# Fitting a nanobody to the helices of a LigA subunit

An aspartate sits on a helix of this target, its negative charge right beside the greasy side chains of isoleucine and alanine. The target is the LigA subunit domain-containing protein of an extradiol ring-cleavage dioxygenase (LigAB) from Pseudomonadota, and the binder is a nanobody. Every structure and binding effect here is computed, and none is measured.

Target sequence: MAVGAKRYQELVYLCDSAMREHYIARARAAEDPTDASISELSAAEIALIDCQDYDLFQKRLMQWGLSENELSVLRLQAIESGGGSLEEVVRFHEIRD

Starting nanobody: QVQLVETGGGSVQAGDSLTLSCAASERLDSFDYLGWYRQVPGKEREPVAALRYSTGRTNYADSVEGRFTISRDNAKNTMYLRMSSLKPEDTAVYYCAAIRRLPYGRYDYYWGQGTQVTVSS

Predicted complex (target, then binder):
Amino acid sequence: MAVGAKRYQELVYLCDSAMREHYIARARAAEDPTDASISELSAAEIALIDCQDYDLFQKRLMQWGLSENELSVLRLQAIESGGGSLEEVVRFHEIRD
Amino acid sequence: QVQLVETGGGSVQAGDSLTLSCAASERLDSFDYLGWYRQVPGKEREPVAALRYSTGRTNYADSVEGRFTISRDNAKNTMYLRMSSLKPEDTAVYYCAAIRRLPYGRYDYYWGQGTQVTVSS
């Protein structure tokens, strides 16, 4: 379980990063649609593959008995150790919860 | 300075196979994600295939699942898109992409200039 908790936290960080970059790229492409901004959005969509891994691993941990409270603690720890702000942590939970 | 160069595009008939190549100027293992996307002029671009380098996990657009395969040859610093059972709907400019994670959840994006694939009925 300790190895599983660390892997879960890594996936949280990777998915959060990909979602933030995708949100930024989408906003830029909507505001200023150039070949460059549209290409960056398309590339940012590729990185969202990590959110599929995160979602699958979370479901596996729940099947193995981790509670939502335990998962929430792990998610907050992953975001804070990755340098995220409290506002970013709150937004992340709103998107996923 | 990262450069990506696509080759292998061309005109083929429906049902044919075609393999696109994307040569990178750096080692592929220096990137976190590899992928292909495509765009028909005047339409939205779409991701076609993605590969997470560290795990080898792949993902495909529904429209190409089972027909296209992304792969890589690390010795040649080259990624590939093998396209089989091509349809006229696959006609597009195809772009390869490479993505590197930076500190603080930022990303560098690198992409090629594109190669035309035309599939005639």
């Amino acid at each position: 379980m300790a190895v599983g908790a660390k892997r879960y936290q890594e996936l949280v960080y990777l998915c959060d990063s990909a979602m933030r970059e995708h949100y930024i790229a989408r906003a830029r492409a909507a505001e200023d649609p150039t070949d460059a901004s549209i290409s960056e959005l398309s590339a940012a969509e590729i990185a969202l593959i990590d959110c599929q891994d995160y979602d699958l691993f979370q479901k596996r941990l729940m099947q193995w008995g981790l509670s939502e409270n335990e998962l929430s603690v792990l998610r907050l720890q992953a975001i804070e150790s990755g340098g995220g702000s409290l506002e970013e942590v709150v937004r992340f939970h709103e998107i996923r919860d | 300075q990262v450069q990506l160069v696509e080759t292998g595009g061309g005109s083929v008939q429906a049902g044919d196979s075609l393999t696109l190549s994307c040569a990178a100027s750096e080692r592929l293992d220096s990137f976190d994600y590899l992928g292909w996307y495509r765009q028909v002029p005047g339409k939205e671009r779409e991701p076609v295939a993605a590969l997470r380098y560290s795990t080898g996990r792949t993902n495909y657009a529904d429209s190409v699942e089972g027909r296209f395969t992304i792969s890589r040859d690390n010795a040649k610093n080259t990624m590939y898109l093998r396209m089989s059972s091509l349809k006229p709907e696959d006609t597009a400019v195809y772009y390869c992409a490479a993505i590197r994670r930076l500190p603080y959840g930022r990303y560098d994006y690198y992409w090629g200039q594109g190669t035309q694939v035309t599939v005639s009925s």

Numbering runs sequentially along each chain, with no antibody scheme. The aspartate is the target's D50, and at the start it takes a hydrogen bond from nanobody Y33 and a salt bridge from nanobody R52. Nearby, CDR2 covers the target's I46, I49 and D53, while CDR3 reaches its L14, E21, E40 and A43. Each mutant is made from the baseline, the best design so far, and compared with it. All changes are in the nanobody.

1. What's the likely effect of T55S/Y109L? Prediction: a large gain in binding. In CDR2, T55 only grazes the target's R7, whereas S55 hydrogen bonds to its D53. In CDR3, Y109 lies against the target's E40 and A43, and the smaller leucine settles against S39. Nanobody Y107 picks up the target's A43 and A44, while nanobody R101 and W111 lose touch with L14 and S39, respectively. The new hydrogen bond and the repacking could both help, but the changes come together, so neither gets the credit alone. This mutant becomes the baseline.

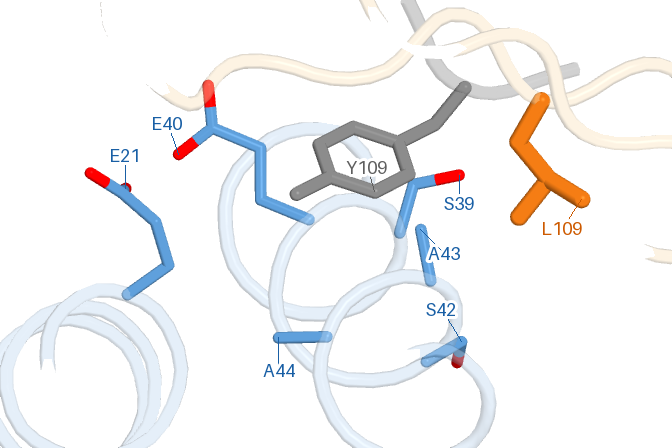
Y109L near the target's S39, E40, S42 and A43, with the old side chain in gray, the new one in orange and target residues in blue. These views use one predicted model apiece and draw its polar contacts as dashes; the text goes by what most predictions agree on, which may be fewer bonds.

2. Is the effect of Y33L on affinity positive, negative, or null? Prediction: strongly negative. Y33, in CDR1, spreads over the target's I46, A47, I49 and D50 and hydrogen bonds to D50. With leucine, the nanobody has no reliable modelled position on the target. Leucine keeps the greasiness, but it has neither a flat ring nor a donor for the aspartate, which may explain the loss. Y33 stays.

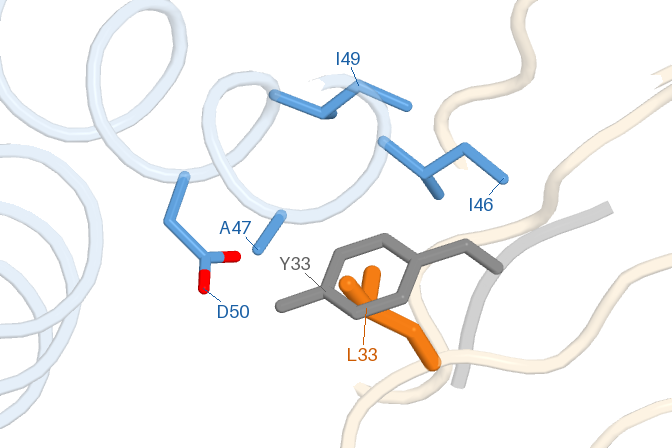
Y33L beside the target's I46, A47, I49 and D50.

3. Is binding lost with R52F? Prediction: yes, it declines sharply. R52, in CDR2, rests against the target's I49 and D50 and forms a salt bridge with D50. The phenylalanine mutant cannot be placed with confidence. A nonpolar ring might suit the isoleucine, but it would probably leave the carboxylate short of a partner. The baseline keeps R52.

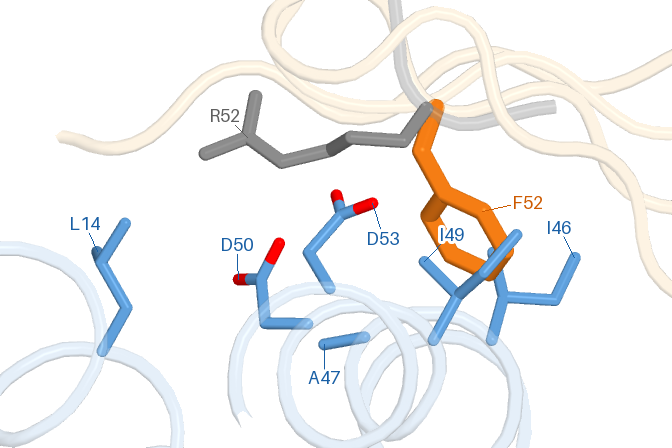
R52F, laid onto the earlier design's pose, near the target's I46, I49, D50 and D53.

4. What's the effect of Y107F on binding? Prediction: negative. Y107, in CDR3, covers the target's A43, A44 and A47, whose small side chains leave room for a ring. Phenylalanine covers the same alanines and even adds a backbone hydrogen bond to the target's E40. The contacts don't explain why losing the hydroxyl hurts. Tyrosine stays.

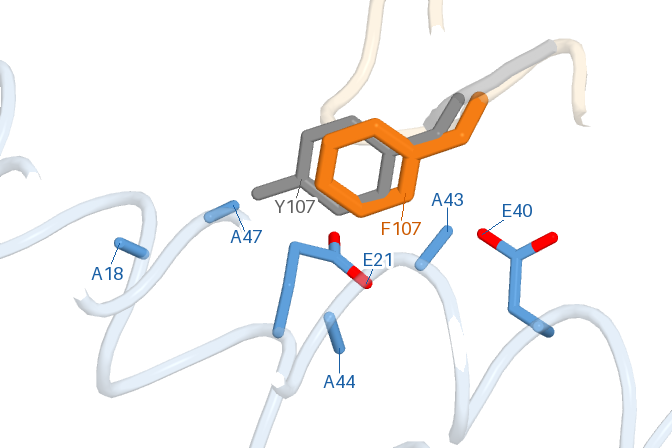
Y107F among the target's E21, E40, A43, A44 and A47.

5. Would swapping the baseline for Y33E improve our hit? Prediction: no, a major setback. The tyrosine's ring contacts and its hydrogen bond to the target's D50 give way to an uncertain binding mode. Glutamate would bring a negative charge close to that aspartate and cover the neighboring isoleucines poorly, so it seems ill suited to both halves of the patch. The baseline stands.

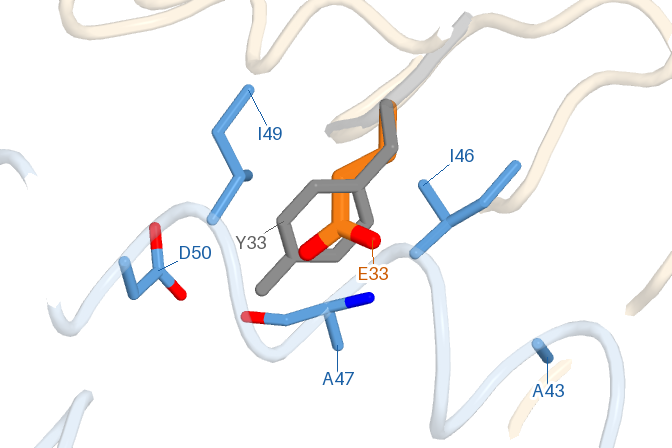
Y33E, laid onto the earlier design's pose, by the target's I46, A47, I49 and D50.

6. What's the likely effect of Y104S? Prediction: a gain in binding. Y104, in CDR3, leans on the target's E88, outside the main site, while serine merely brushes its E21. The new interactions appear elsewhere: nanobody R101 hydrogen bonds to the target's S17, nanobody R106 forms a salt bridge with E40, and framework W111 hydrogen bonds to S39. Nanobody R52 loses some close contact with D50 but keeps its salt bridge. Removing the bulky ring perhaps lets the loop settle better against the helices. Y104S joins the baseline.

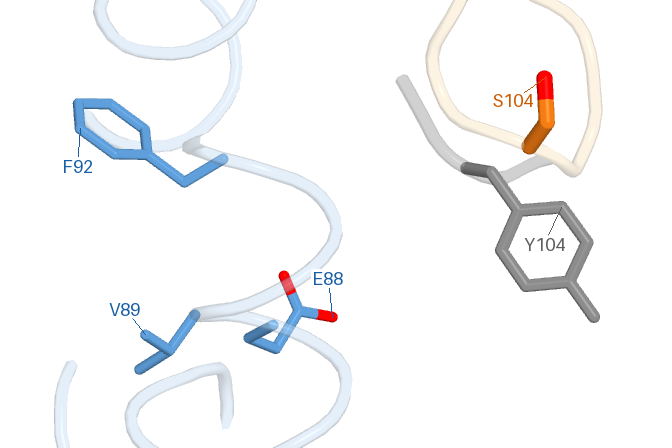
Y104S with the target's E88, V89 and F92.

7. Is the effect of R101H on affinity positive, negative, or null? Prediction: strongly negative. In the baseline, this CDR3 arginine hydrogen bonds to the target's S17. Histidine makes no lasting contact with the target. It can form hydrogen bonds too, but it is shorter and stiffer, and it probably cannot span the gap. R101 is kept.

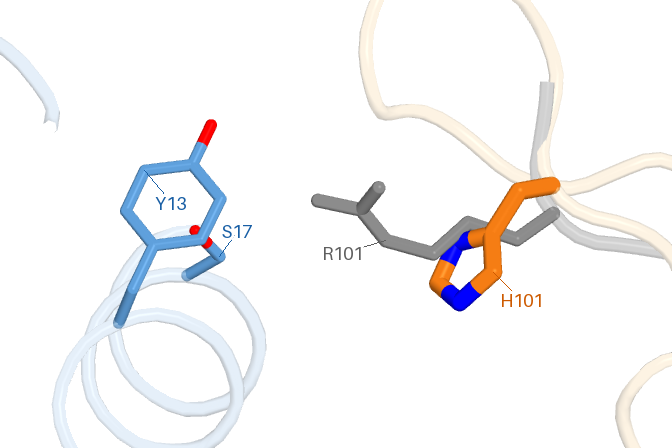
R101H near the target's Y13 and S17.

8. Is binding lost with S55A? Prediction: yes, it falls steeply. S55 in CDR2 hydrogen bonds to the target's D53, which alanine only skims. Nanobody R57 also loses contact with the target's L56, while nanobody R52 regains some with D50. Since the change removes just a hydroxyl, the bond to D53 is the likely reason serine does better. The baseline keeps S55.

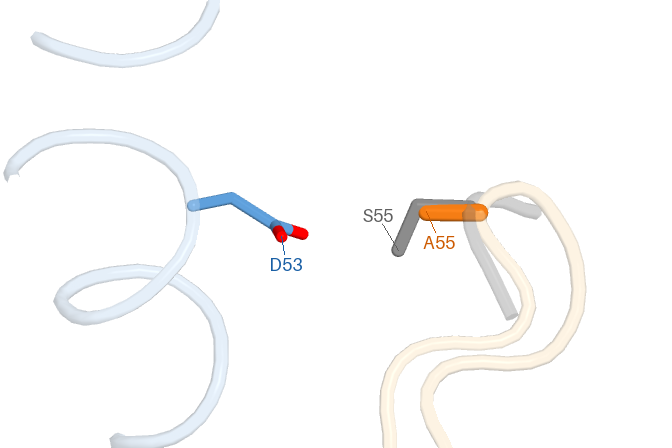
S55A next to the target's D53.

9. What's the effect of Y33V on binding? Prediction: negative, and strongly so. Valine is short and branched, with little reach across the target's I46, A47 and I49 and no donor for D50. No dependable complex emerges. As with leucine, a hydrophobic side chain alone appears insufficient, and Y33 remains.

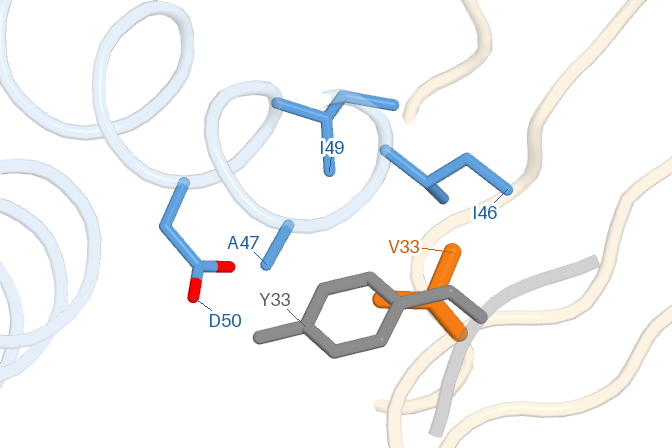
Y33V facing the target's I46, A47, I49 and D50.

10. Would swapping the baseline for A50V/Y107T improve our hit? Prediction: no, a large step back. Nanobody A50, in CDR2, touches the target's I46, and nanobody Y107 now lies across its E21, A43, A44 and A47. The mutant's placement is unresolved. Valine may crowd I46, or threonine may leave the alanines uncovered, but the pair cannot tell us which matters. Neither change is kept.

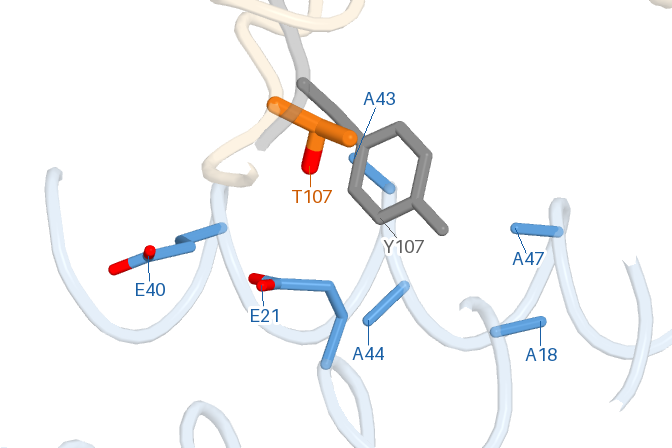
Y107T with the target's E21, A43, A44 and A47.

11. What's the likely effect of Y33W/R52N? Prediction: a large loss in binding. W33 still covers the target's I46 and A47 and hydrogen bonds to D50, and N52 also hydrogen bonds to D50. However, both positions lose contact with the target's I49, and the arginine's salt bridge is gone. The blame can't be divided, but the result suggests that hydrogen bonding to D50 is not enough by itself. The baseline is unchanged.

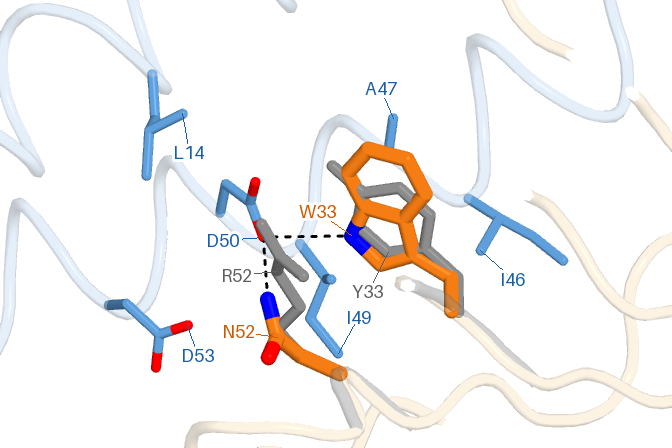
Y33W/R52N around the target's I46, A47, I49 and D50.

12. Is the effect of L109F on affinity positive, negative, or null? Prediction: strongly negative. In the current baseline, L109 in CDR3 nestles against the target's S42 and A43. With phenylalanine, the model offers no trustworthy arrangement. A rigid ring may fit this spot less well than leucine, although the starting design does dock with tyrosine here. Leucine stays.

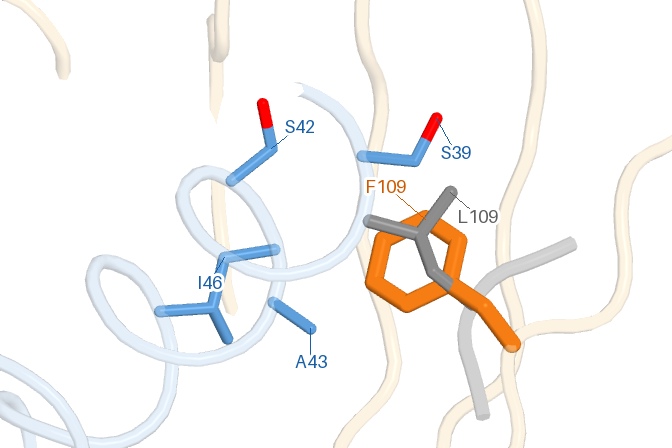
L109F near the target's S39, S42, A43 and I46.

13. Is binding lost with R57S? Prediction: no, it's gained. R57, in CDR2, stretches along the target's I49, Q52, D53 and L56 and forms a salt bridge with D53. Serine trades all that for a hydrogen bond to D53. Meanwhile, the backbone of nanobody T58 hydrogen bonds to the target's Q52, and nanobody R101 regains contact with L14. The short side chain may let CDR2 sit closer to the helix, outweighing the lost charge pair. This mutant is the new baseline.

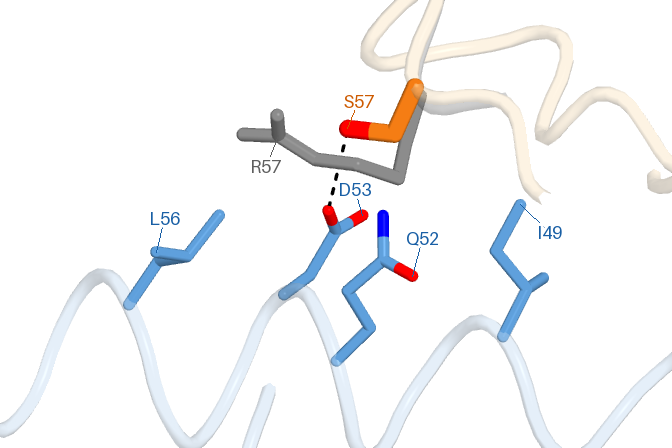
R57S alongside the target's I49, Q52, D53 and L56.

14. What's the effect of R52I/I99T on binding? Prediction: negative, by a wide margin. R52 touches the target's I49 and pairs with D50, while I99 in CDR3 sits against its A43 and I46. The mutant finds no convincing pose. It removes the charge facing an acid and puts a smaller, polar residue on a nonpolar patch, and either could be responsible. Both changes are dropped.

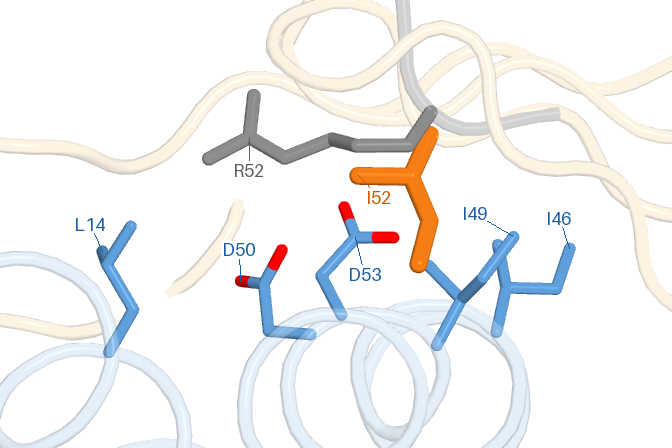
R52I, laid onto the earlier design's pose, near the target's I46, I49, D50 and D53.

15. Would swapping the baseline for I99M improve our hit? Prediction: no, it's a lateral move. Methionine keeps isoleucine's contacts with the target's A43 and I46 and extends to A47. Nanobody R52 gains contact with the target's D50, and nanobody R106 no longer sits near the like-charged R28. Against that, nanobody A50 loses the target's I46 and Y107 loses A44. These shifts seem to cancel, and the baseline keeps I99.

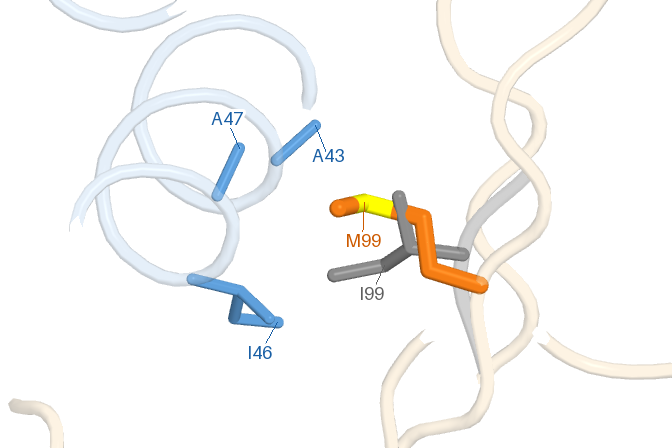
I99M against the target's A43, I46 and A47.

16. What's the likely effect of I99Y? Prediction: a large loss in binding. Where isoleucine fits against the target's A43 and I46, tyrosine leaves the whole complex in doubt. Given that methionine is tolerated, the spot probably accepts a flexible nonpolar chain but has no room for a broad ring with a polar tip. I99 stays.

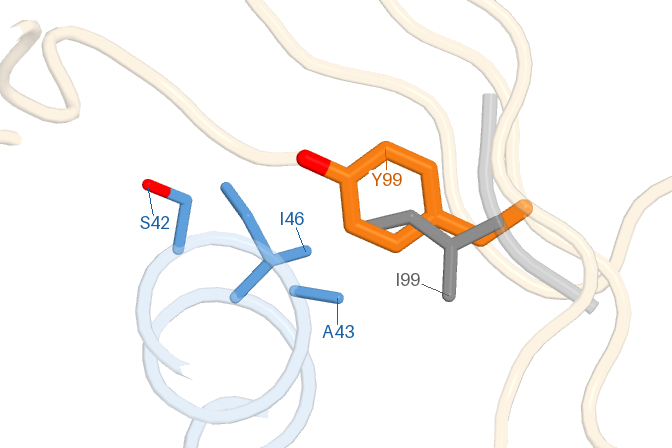
I99Y by the target's S42, A43 and I46.

The best design overall is mutant 13, carrying T55S/R57S/Y104S/Y109L. It has a confidently modelled interface and is predicted to bind far better than the start.

Final nanobody: QVQLVETGGGSVQAGDSLTLSCAASERLDSFDYLGWYRQVPGKEREPVAALRYSSGSTNYADSVEGRFTISRDNAKNTMYLRMSSLKPEDTAVYYCAAIRRLPSGRYDLYWGQGTQVTVSS

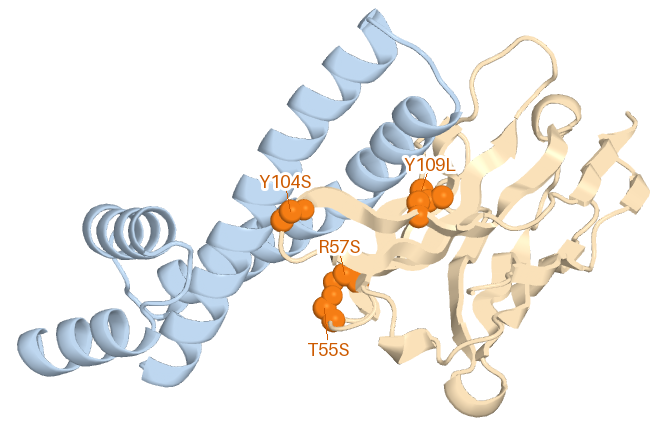
The whole final complex, with the target in pale blue, the nanobody in pale orange and side chains that differ from the start as orange spheres.

So what does this target want? Around its D50 and the adjacent I46, A47 and I49, the predictions favor side chains that combine nonpolar surface with a polar tip: tyrosine at nanobody position 33 and arginine at 52. At the target's D53, they favor small hydroxyl donors, with serine at nanobody positions 55 and 57.

Along the target's stretch from S42 to A47, the favored nanobody residues are isoleucine or methionine at 99, tyrosine at 107 and leucine at 109. Elsewhere in CDR3, the predictions prefer a long arginine at 101 to reach the target's S17, and serine over tyrosine at 104.

They argue against aliphatic or acidic residues at nanobody position 33, giving up the charge at 52, shortening 101, removing the hydroxyl at 55 or 107, and placing tyrosine at 99 or phenylalanine at 109.